A nanobody and its variants against a carrier domain-containing protein

The target was a carrier domain-containing protein with this sequence: MKTFNQIVEELFGVKEENIKDELSSKDIPNWDSMNYLLFIAELEKEFSMSFSMDEVMNAQTLGDLRVLVEKNKK

The starting nanobody, numbered sequentially along its chain, was: QWQLVESGGGLVQAGGSLRLSCTASGFTVSDYLNGWYRQTAGNEREWVAFILSDGQEVYADSVKGRFTISRDNAKNTVYLQMNSLKPEDTAVYYCATFDQPTFEYLSWGQGTPVTVSS

In silico complex, binder last:
């Protein structure tokens, strides 16, 4: 099972040692709308969860997304 | 004036198919991010699928492999083909248009109800 950080590296191209929760699309060149939505779909698949439309629309940073994964665990 | 009009919803048995249509006026759908979301009473809106201005498609995991989003630029229309329907797909389905760089919500339809019976 992939970790959150491994999925970030896979989809956004940020090496694990460089991952910081404050990073956003303005910091990550590969974070466009397509890769963001693919990232969301991969999180849903890997962690067996579903995100609401509001969660998808409102997340801005890697930290926001990590909190969403932690919130939806179990 | 920007308008989106959904159609194609209805009652269908589990295992069946429906095609939803979303026709736009006042703007060109291929300039934007377009998608479908759905909602049941008392629950948060669930994203279903998006089609980007360049035609790339993204699906929520719960519908991947069963639903197909597409676009007919000549008709200014976005479609959602729903196959292998399950009772848990029962919802009101909405199409919506977003600014692609910002993900700003620009226009949405009135919704078309879909009921999947067992």
């Amino acid at each position: 099972m992939k970790t959150f950080n491994q999925i970030v590296e896979e989809l956004f191209g940020v090496k694990e040692e460089n991952i910081k929760d404050e990073l956003s699309s303005k910091d990550i060149p590969n974070w466009d709308s397509m890769n963001y939505l693919l990232f969301i779909a991969e999180l849903e698949k890997e962690f067996s969860m579903s995100f609401s439309m509001d969660e998808v629309m409102n997340a801005q940073t890697l930290g926001d997304l990590r909190v969403l994964v932690e919130k939806n665990k179990k | 004036q920007w308008q989106l009009v959904e159609s194609g919803g209805g009652l269908v048995q589990a295992g069946g198919s429906l095609r939803l249509s979303c026709t736009a006026s006042g703007f060109t759908v291929s300039d934007y991010l377009n998608g479908w979301y759905r909602q049941t009473a008392g629950n948060e809106r669930e994203w279903v699928a998006f089609i980007l201005s360049d035609g790339q498609e993204v699906y929520a995991d719960s519908v991947k492999g069963r639903f197909t989003i597409s676009r007919d630029n000549a008709k200014n229309t976005v479609y959602l083909q729903m196959n292998s329907l399950k009772p848990e797909d029962t919802a009101v389905y909405y199409c919506a248009t977003f600014d692609q760089p910002t993900f700003e919500y620009l226009s949405w339809g009135q919704g078309t109800p879909v009921t999947v019976s067992s």

All structures and effects on binding reported here came from computation rather than experiment.

The first mutant carried F98G in CDR3, where the binder's Phe98 rested against Met53 and Met57 of the target. With this substitution, the nanobody was predicted to bind worse, and the starting design remained the parent sequence. The mutant could not be placed reliably on the target. Methionine packs well against aromatic rings, and removing the ring probably left a gap beside both side chains.

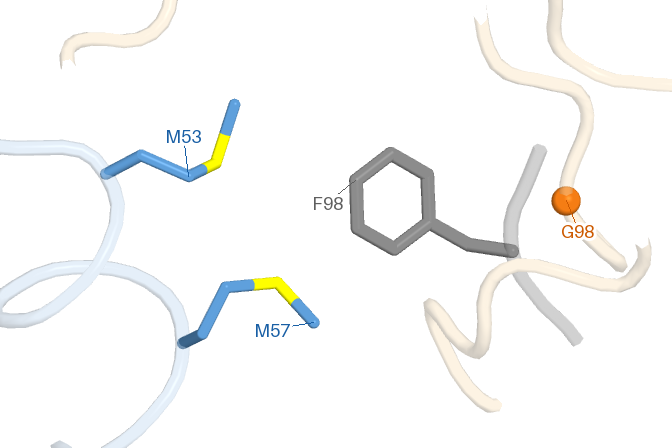
F98G beside target Met53 and Met57, with the old side chain in gray, the new residue in orange and the target's residues in blue. Only one of the repeated predictions is pictured each time, with dashes for its possible hydrogen bonds; the text counts only contacts that most of the models share.

The substitution F50W enlarged a CDR2 ring that lay against target Leu37 and Met53. The mutant underperformed the parent sequence in predicted binding and was set aside. No dependable model of the complex emerged, but the double ring of tryptophan may have been too large for a space that accommodated phenylalanine.

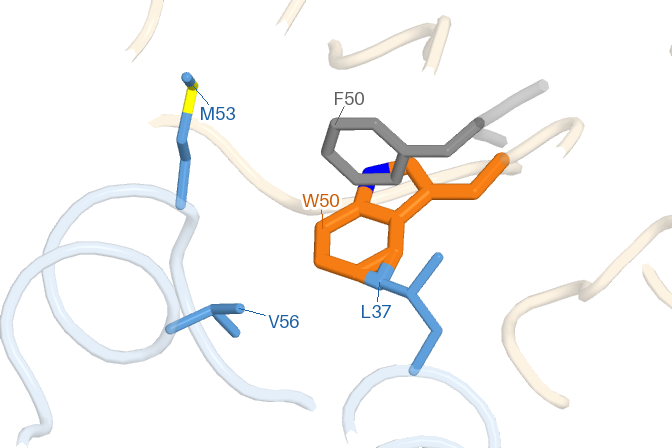
F50W with target Leu37, Met53 and Val56.

In CDR3, Q100E exchanged an amide for a carboxylate at Gln100, whose backbone formed a hydrogen bond to target Ser33. Predicted binding improved, and the mutant became the parent sequence. Glu100 kept the same hydrogen bond, while the binder's Leu33 in CDR1 gained a contact with target Leu37. Since the new charge formed no salt bridge, the benefit may have come indirectly, through a small adjustment in how the loops sat.

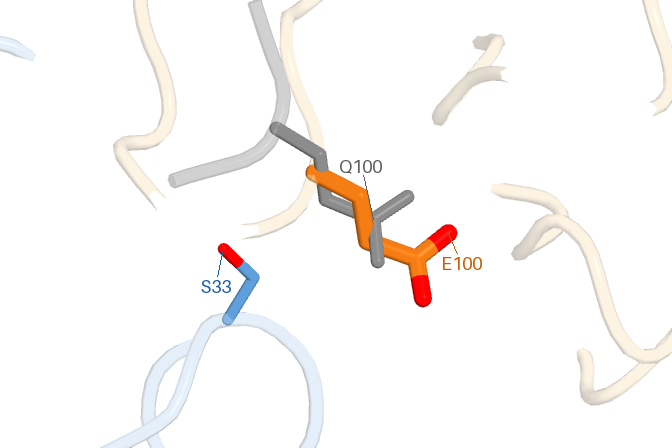
Q100E with target Ser33.

The substitution L52G removed a CDR2 side chain that leaned on target Met34. Once it was made, the nanobody was expected to bind far better, and the change was carried forward alongside Q100E. Gly52 only grazed Met34, but the binder's Phe103 now packed against target Ser33 and formed a backbone hydrogen bond to it. The leucine had probably acted as a spacer, making its own contact at the expense of a closer fit in CDR3.

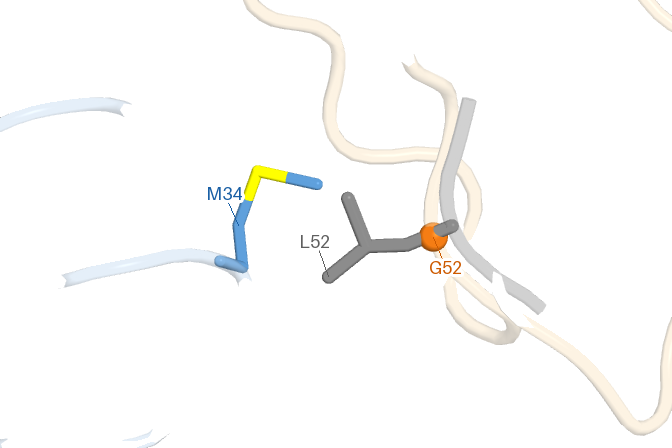
L52G with target Met34.

The E100H mutant put an imidazole in place of the CDR3 glutamate, which bonded through its backbone to target Ser33. It fell below the parent sequence in computed binding, so Glu100 stayed. His100 kept that hydrogen bond and added one between the two backbones, but the binder's framework Trp47 lost its contact with target Met53. The extra polar interaction apparently did not compensate for poorer packing elsewhere.

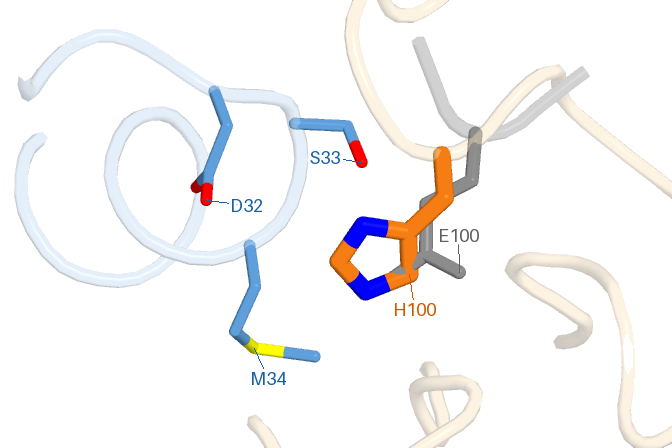
E100H with target Asp32, Ser33 and Met34.

With G52M, a long, flexible side chain replaced the CDR2 glycine that scarcely reached target Met34. Predicted binding deteriorated sharply, and glycine was retained. Met52 lay against target Met34 and Leu37, while the binder's Phe103 no longer packed against target Ser33. As with leucine, a side chain here seemed to gain local contact by holding another part of the nanobody away.

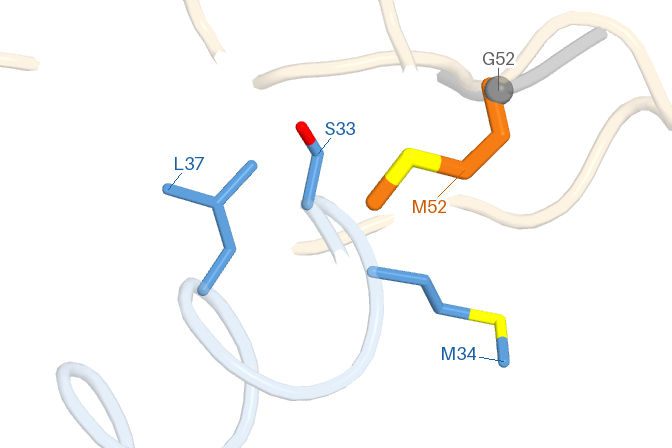
G52M with target Ser33, Met34 and Leu37.

At the end of CDR2, Y59I replaced a tyrosine that had only glancing contact with target Ala41. With isoleucine there, the nanobody was predicted to bind worse, and the substitution was not kept. Ile59 made the same marginal contact, so the contacts offered no explanation for the decline.

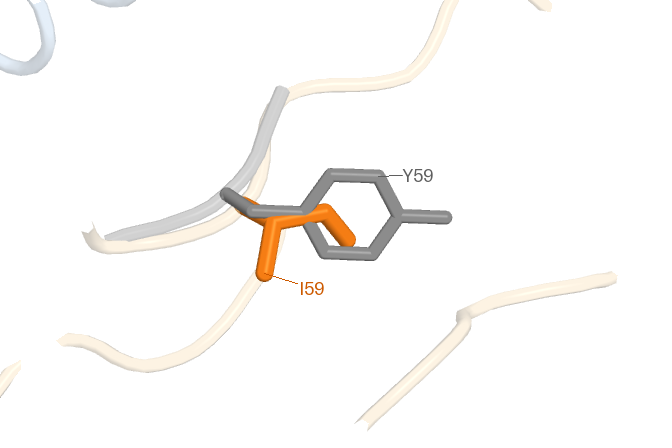
Y59I, with no target residue near enough to be drawn.

The T102Y mutant introduced a large aromatic side chain in CDR3, where Thr102 brushed target Ser33. Its predicted binding roughly matched that of the parent sequence, which stayed unchanged. Tyr102 reached toward target Ser25 and Lys26 as well as Ser33, but touched each only lightly. The ring probably buried too little surface to matter.

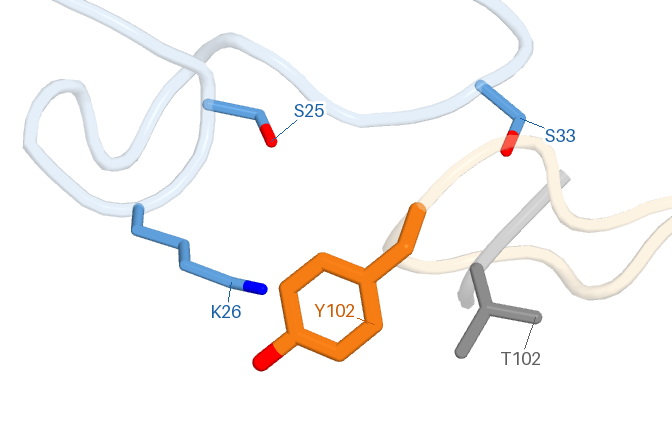
T102Y with target Ser25, Lys26 and Ser33.

The substitution Q56D placed a shorter, negatively charged residue in CDR2, where Gln56 lay alongside target Met34. Computed binding held steady, and glutamine was kept. Asp56 still rested against Met34, which suggested that this contact required neither the length of glutamine nor its neutral amide.

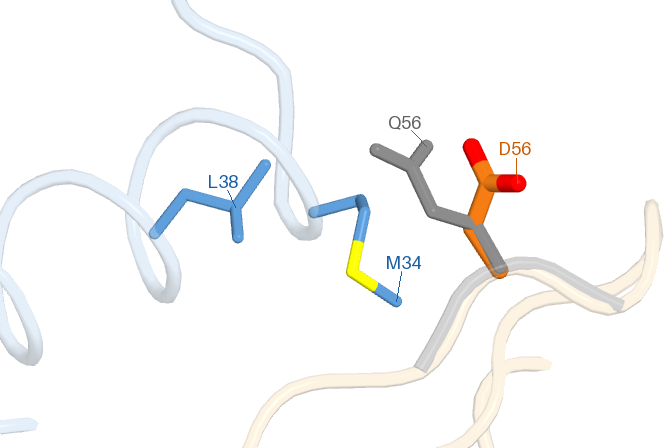
Q56D with target Met34 and Leu38.

In Y59V, a small branched residue replaced the CDR2 tyrosine that skimmed target Ala41. With this change, the nanobody was expected to bind about equally well, and the parent sequence stood. Val59 remained at the fringe of Ala41, and the binder's Lys64 came near the like charge of target Lys45. The aromatic ring thus appeared dispensable, although the contacts did not reveal why valine was tolerated when the similar isoleucine was not.

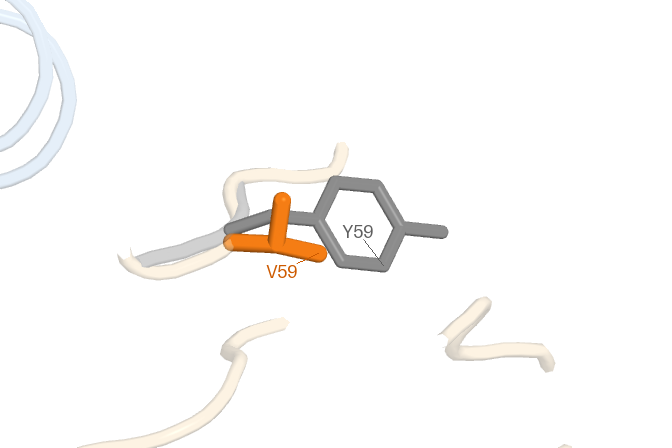
Y59V, with no target residue close enough to appear.

The Q56R mutant brought a long, positively charged side chain to the CDR2 position where glutamine met target Met34. It was about level with the parent sequence in predicted binding and was not adopted. Arg56 preserved the contact and added a hydrogen bond to target Asn35. Such a bond may yield little when both partners could bond to water instead, and the tolerance of either charge suggested a fairly exposed position.

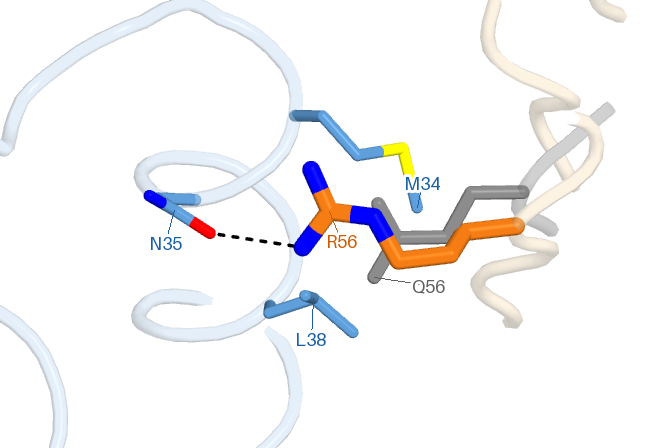
Q56R with target Met34, Asn35 and Leu38.

The substitution V58Y put a phenolic ring in CDR2, where Val58 nestled among target Met34, Leu37 and Leu38. Predicted binding fell steeply, and valine stayed. The mutant had no trustworthy bound arrangement from which to read new contacts. A compact valine probably fitted closely against this nonpolar face of the helix, leaving no room for tyrosine.

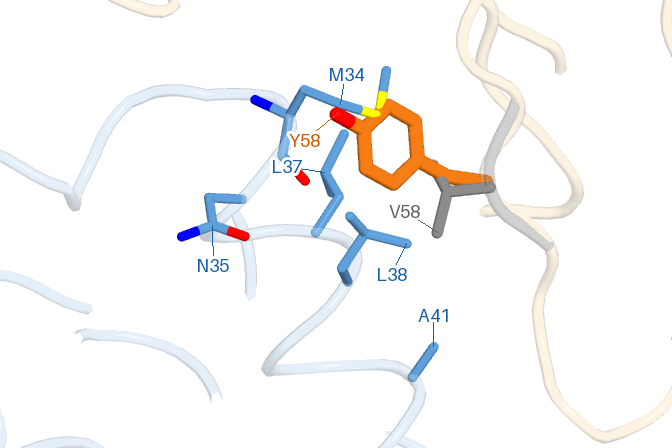
V58Y superimposed on the pose of the parent sequence, with target Met34, Asn35, Leu37, Leu38 and Ala41.

In CDR3, F103Y added a hydroxyl to Phe103, which contacted target Ser33, Tyr36, Leu37, Val56 and Met57 and made a backbone hydrogen bond to Ser33. With that addition, the nanobody was predicted to bind far worse, so phenylalanine was retained. Tyr103 lay against target Ser25, Trp31, Asp32, Ser33 and Tyr36 and bonded to the backbone of Trp31. The contacts with Leu37, Val56 and Met57 were gone, as was the bond to Ser33. A hydroxyl is costly to bury without a partner, and it probably drew the ring out of its hydrophobic site.

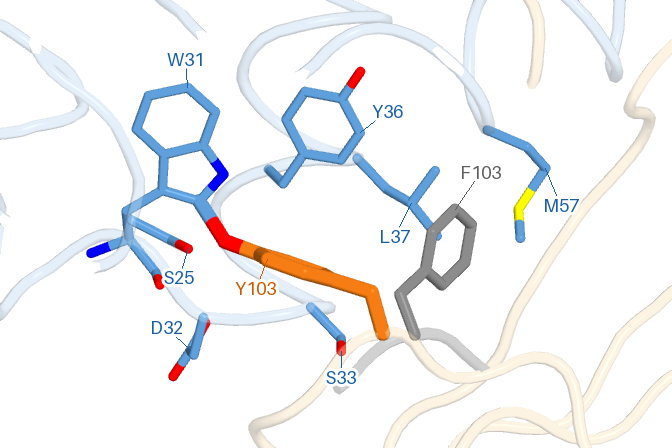
F103Y with target Ser25, Trp31, Asp32, Ser33, Tyr36, Leu37 and Met57.

The F50T mutant had a small polar residue in place of the CDR2 ring that bridged target Leu37 and Met53. It trailed the parent sequence by a wide margin in computed binding and was dropped. Its position on the target was uncertain, but threonine was presumably too short and too polar to cover both residues. Together with F50W, the result pointed to a site closely matched to the size of phenylalanine.

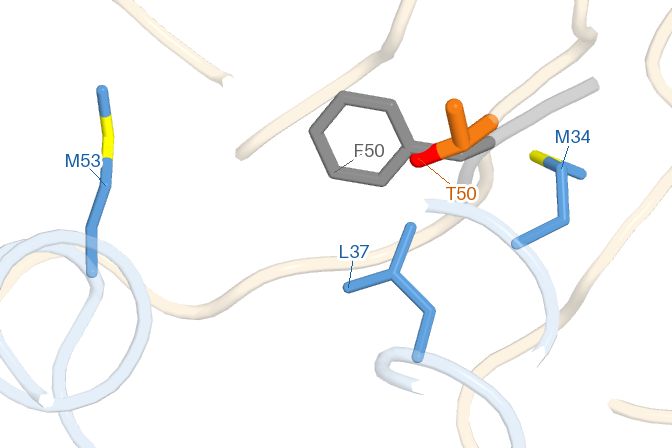
F50T with target Met34, Leu37 and Met53.

In CDR1, L33Y replaced the binder's Leu33, which had come into contact with target Leu37 when Q100E was introduced. Predicted binding weakened greatly, and leucine was kept. No reliable complex was obtained. The longer, more rigid tyrosine may have crowded the area around Leu37, which the binder's Phe50, Val58 and Phe103 also occupied.

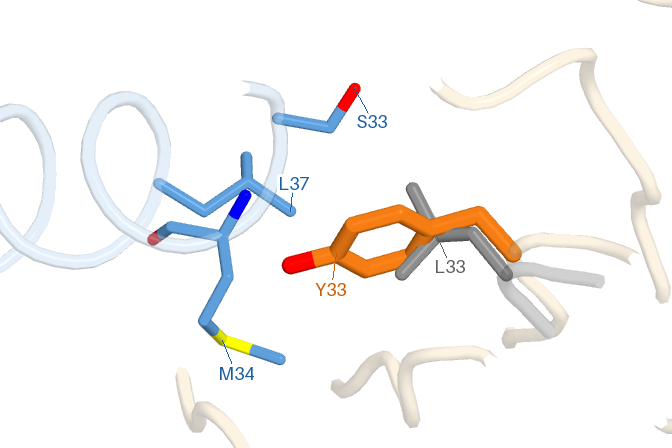
L33Y with target Ser33, Met34 and Leu37.

The substitution P101S changed a CDR3 proline that made only faint contact with target Ser33. With serine in its place, the nanobody was expected to bind much worse, and the parent sequence was retained. Ser101 lightly touched target Trp31 and Ser33. In the framework, the binder's Glu44 lost its hydrogen bond to target Ser52, although it also moved away from the like charge of target Glu55. Proline restricts the backbone, so it may have held the loop in a shape that positioned the whole nanobody.

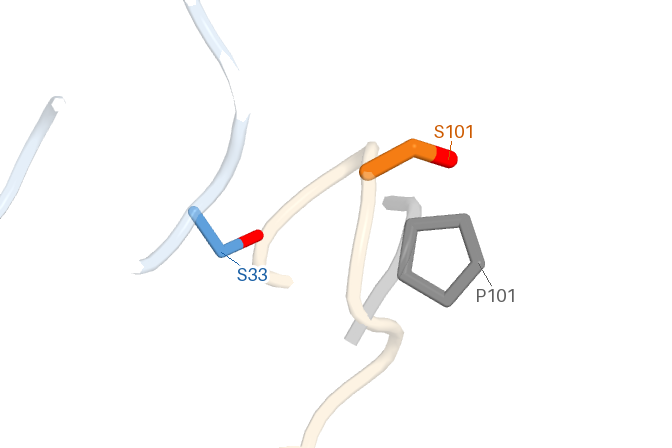
P101S with target Ser33.

The Y105L mutant exchanged an aromatic side chain for an aliphatic one in CDR3, where Tyr105 rested on target Met57. It outperformed the parent sequence in predicted binding and took its place. Leu105 packed against the same methionine, so the contacts alone did not account for the gain. Leucine may have fitted that surface more comfortably, with less bulk and no hydroxyl to accommodate.

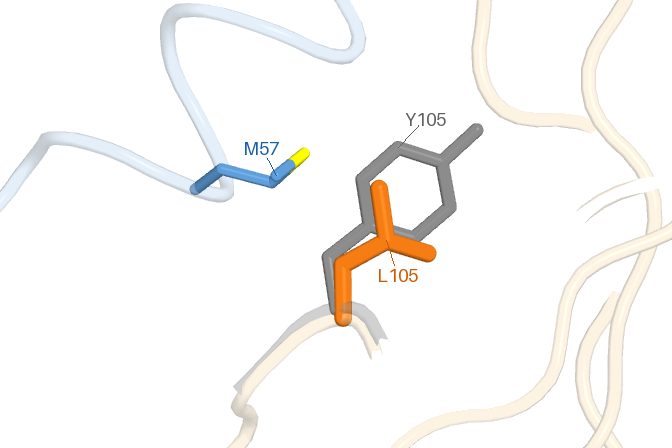
Y105L with target Met57.

With G52W, the largest side chain replaced the CDR2 glycine at the edge of target Met34. Predicted binding deteriorated severely, and Gly52 remained. Trp52 formed a hydrogen bond to target Ser33 and pressed against Ser33, Met34 and Leu37. However, the binder's Leu33 lost contact with target Leu37, and its Trp47 parted from target Met53 and Val56. Like leucine and methionine, tryptophan probably propped the interface open.

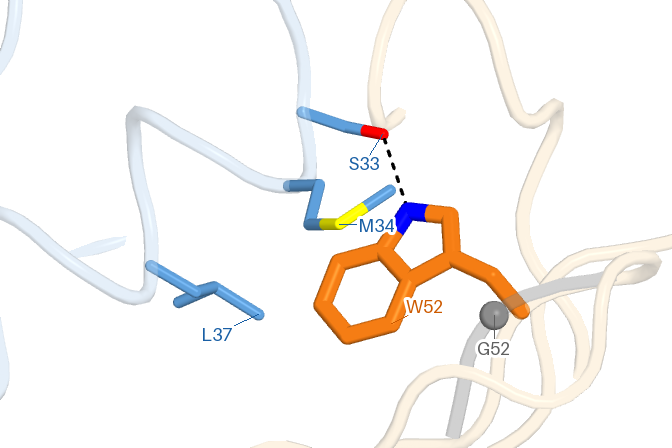
G52W with target Ser33, Met34 and Leu37.

The best design overall carried Q100E+L52G+Y105L and was predicted to bind far better than the starting nanobody, with a confidently modelled interface. Its sequence was: QWQLVESGGGLVQAGGSLRLSCTASGFTVSDYLNGWYRQTAGNEREWVAFIGSDGQEVYADSVKGRFTISRDNAKNTVYLQMNSLKPEDTAVYYCATFDEPTFELLSWGQGTPVTVSS

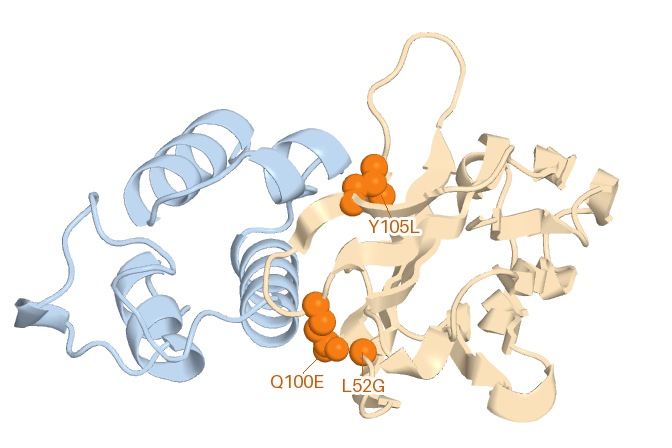
The whole final complex, with the target in pale blue, the binder in pale orange and the side chains that differ from the start as orange spheres.

The predictions favored a binder that covered the target's hydrophobic helical surface, centered on Met34, Leu37, Met53 and Met57, with nonpolar side chains of closely matched size. On the nanobody, this meant phenylalanine at positions 50, 98 and 103, leucine at 33 and 105, and valine at 58. Glycine was preferred at 52 and proline at 101, probably because they let the other residues seat well, and glutamate did better than glutamine or histidine at 100. Positions 56 and 102 tolerated the substitutions tried, while 59 accepted valine but not isoleucine.

The framework completed the modelled interface, although none of its residues was varied. The binder's Trp47 lay across target Ile40, Ala41, Glu44, Met53 and Val56, its Tyr37 met target Met53, and its Arg45 formed a salt bridge with target Asp54. Hydrogen bonds joined the binder's Glu44 to target Ser52 and the backbone of its Asp61 to target Glu44.

The changes to avoid, according to the predictions, were added bulk at binder positions 33, 50, 52 and 58, loss of the rings at 50 and 98, a hydroxyl on the ring at 103, and loss of the proline at 101. An added contact or hydrogen bond was no guarantee of better predicted binding, least of all when existing hydrophobic packing was lost along with it.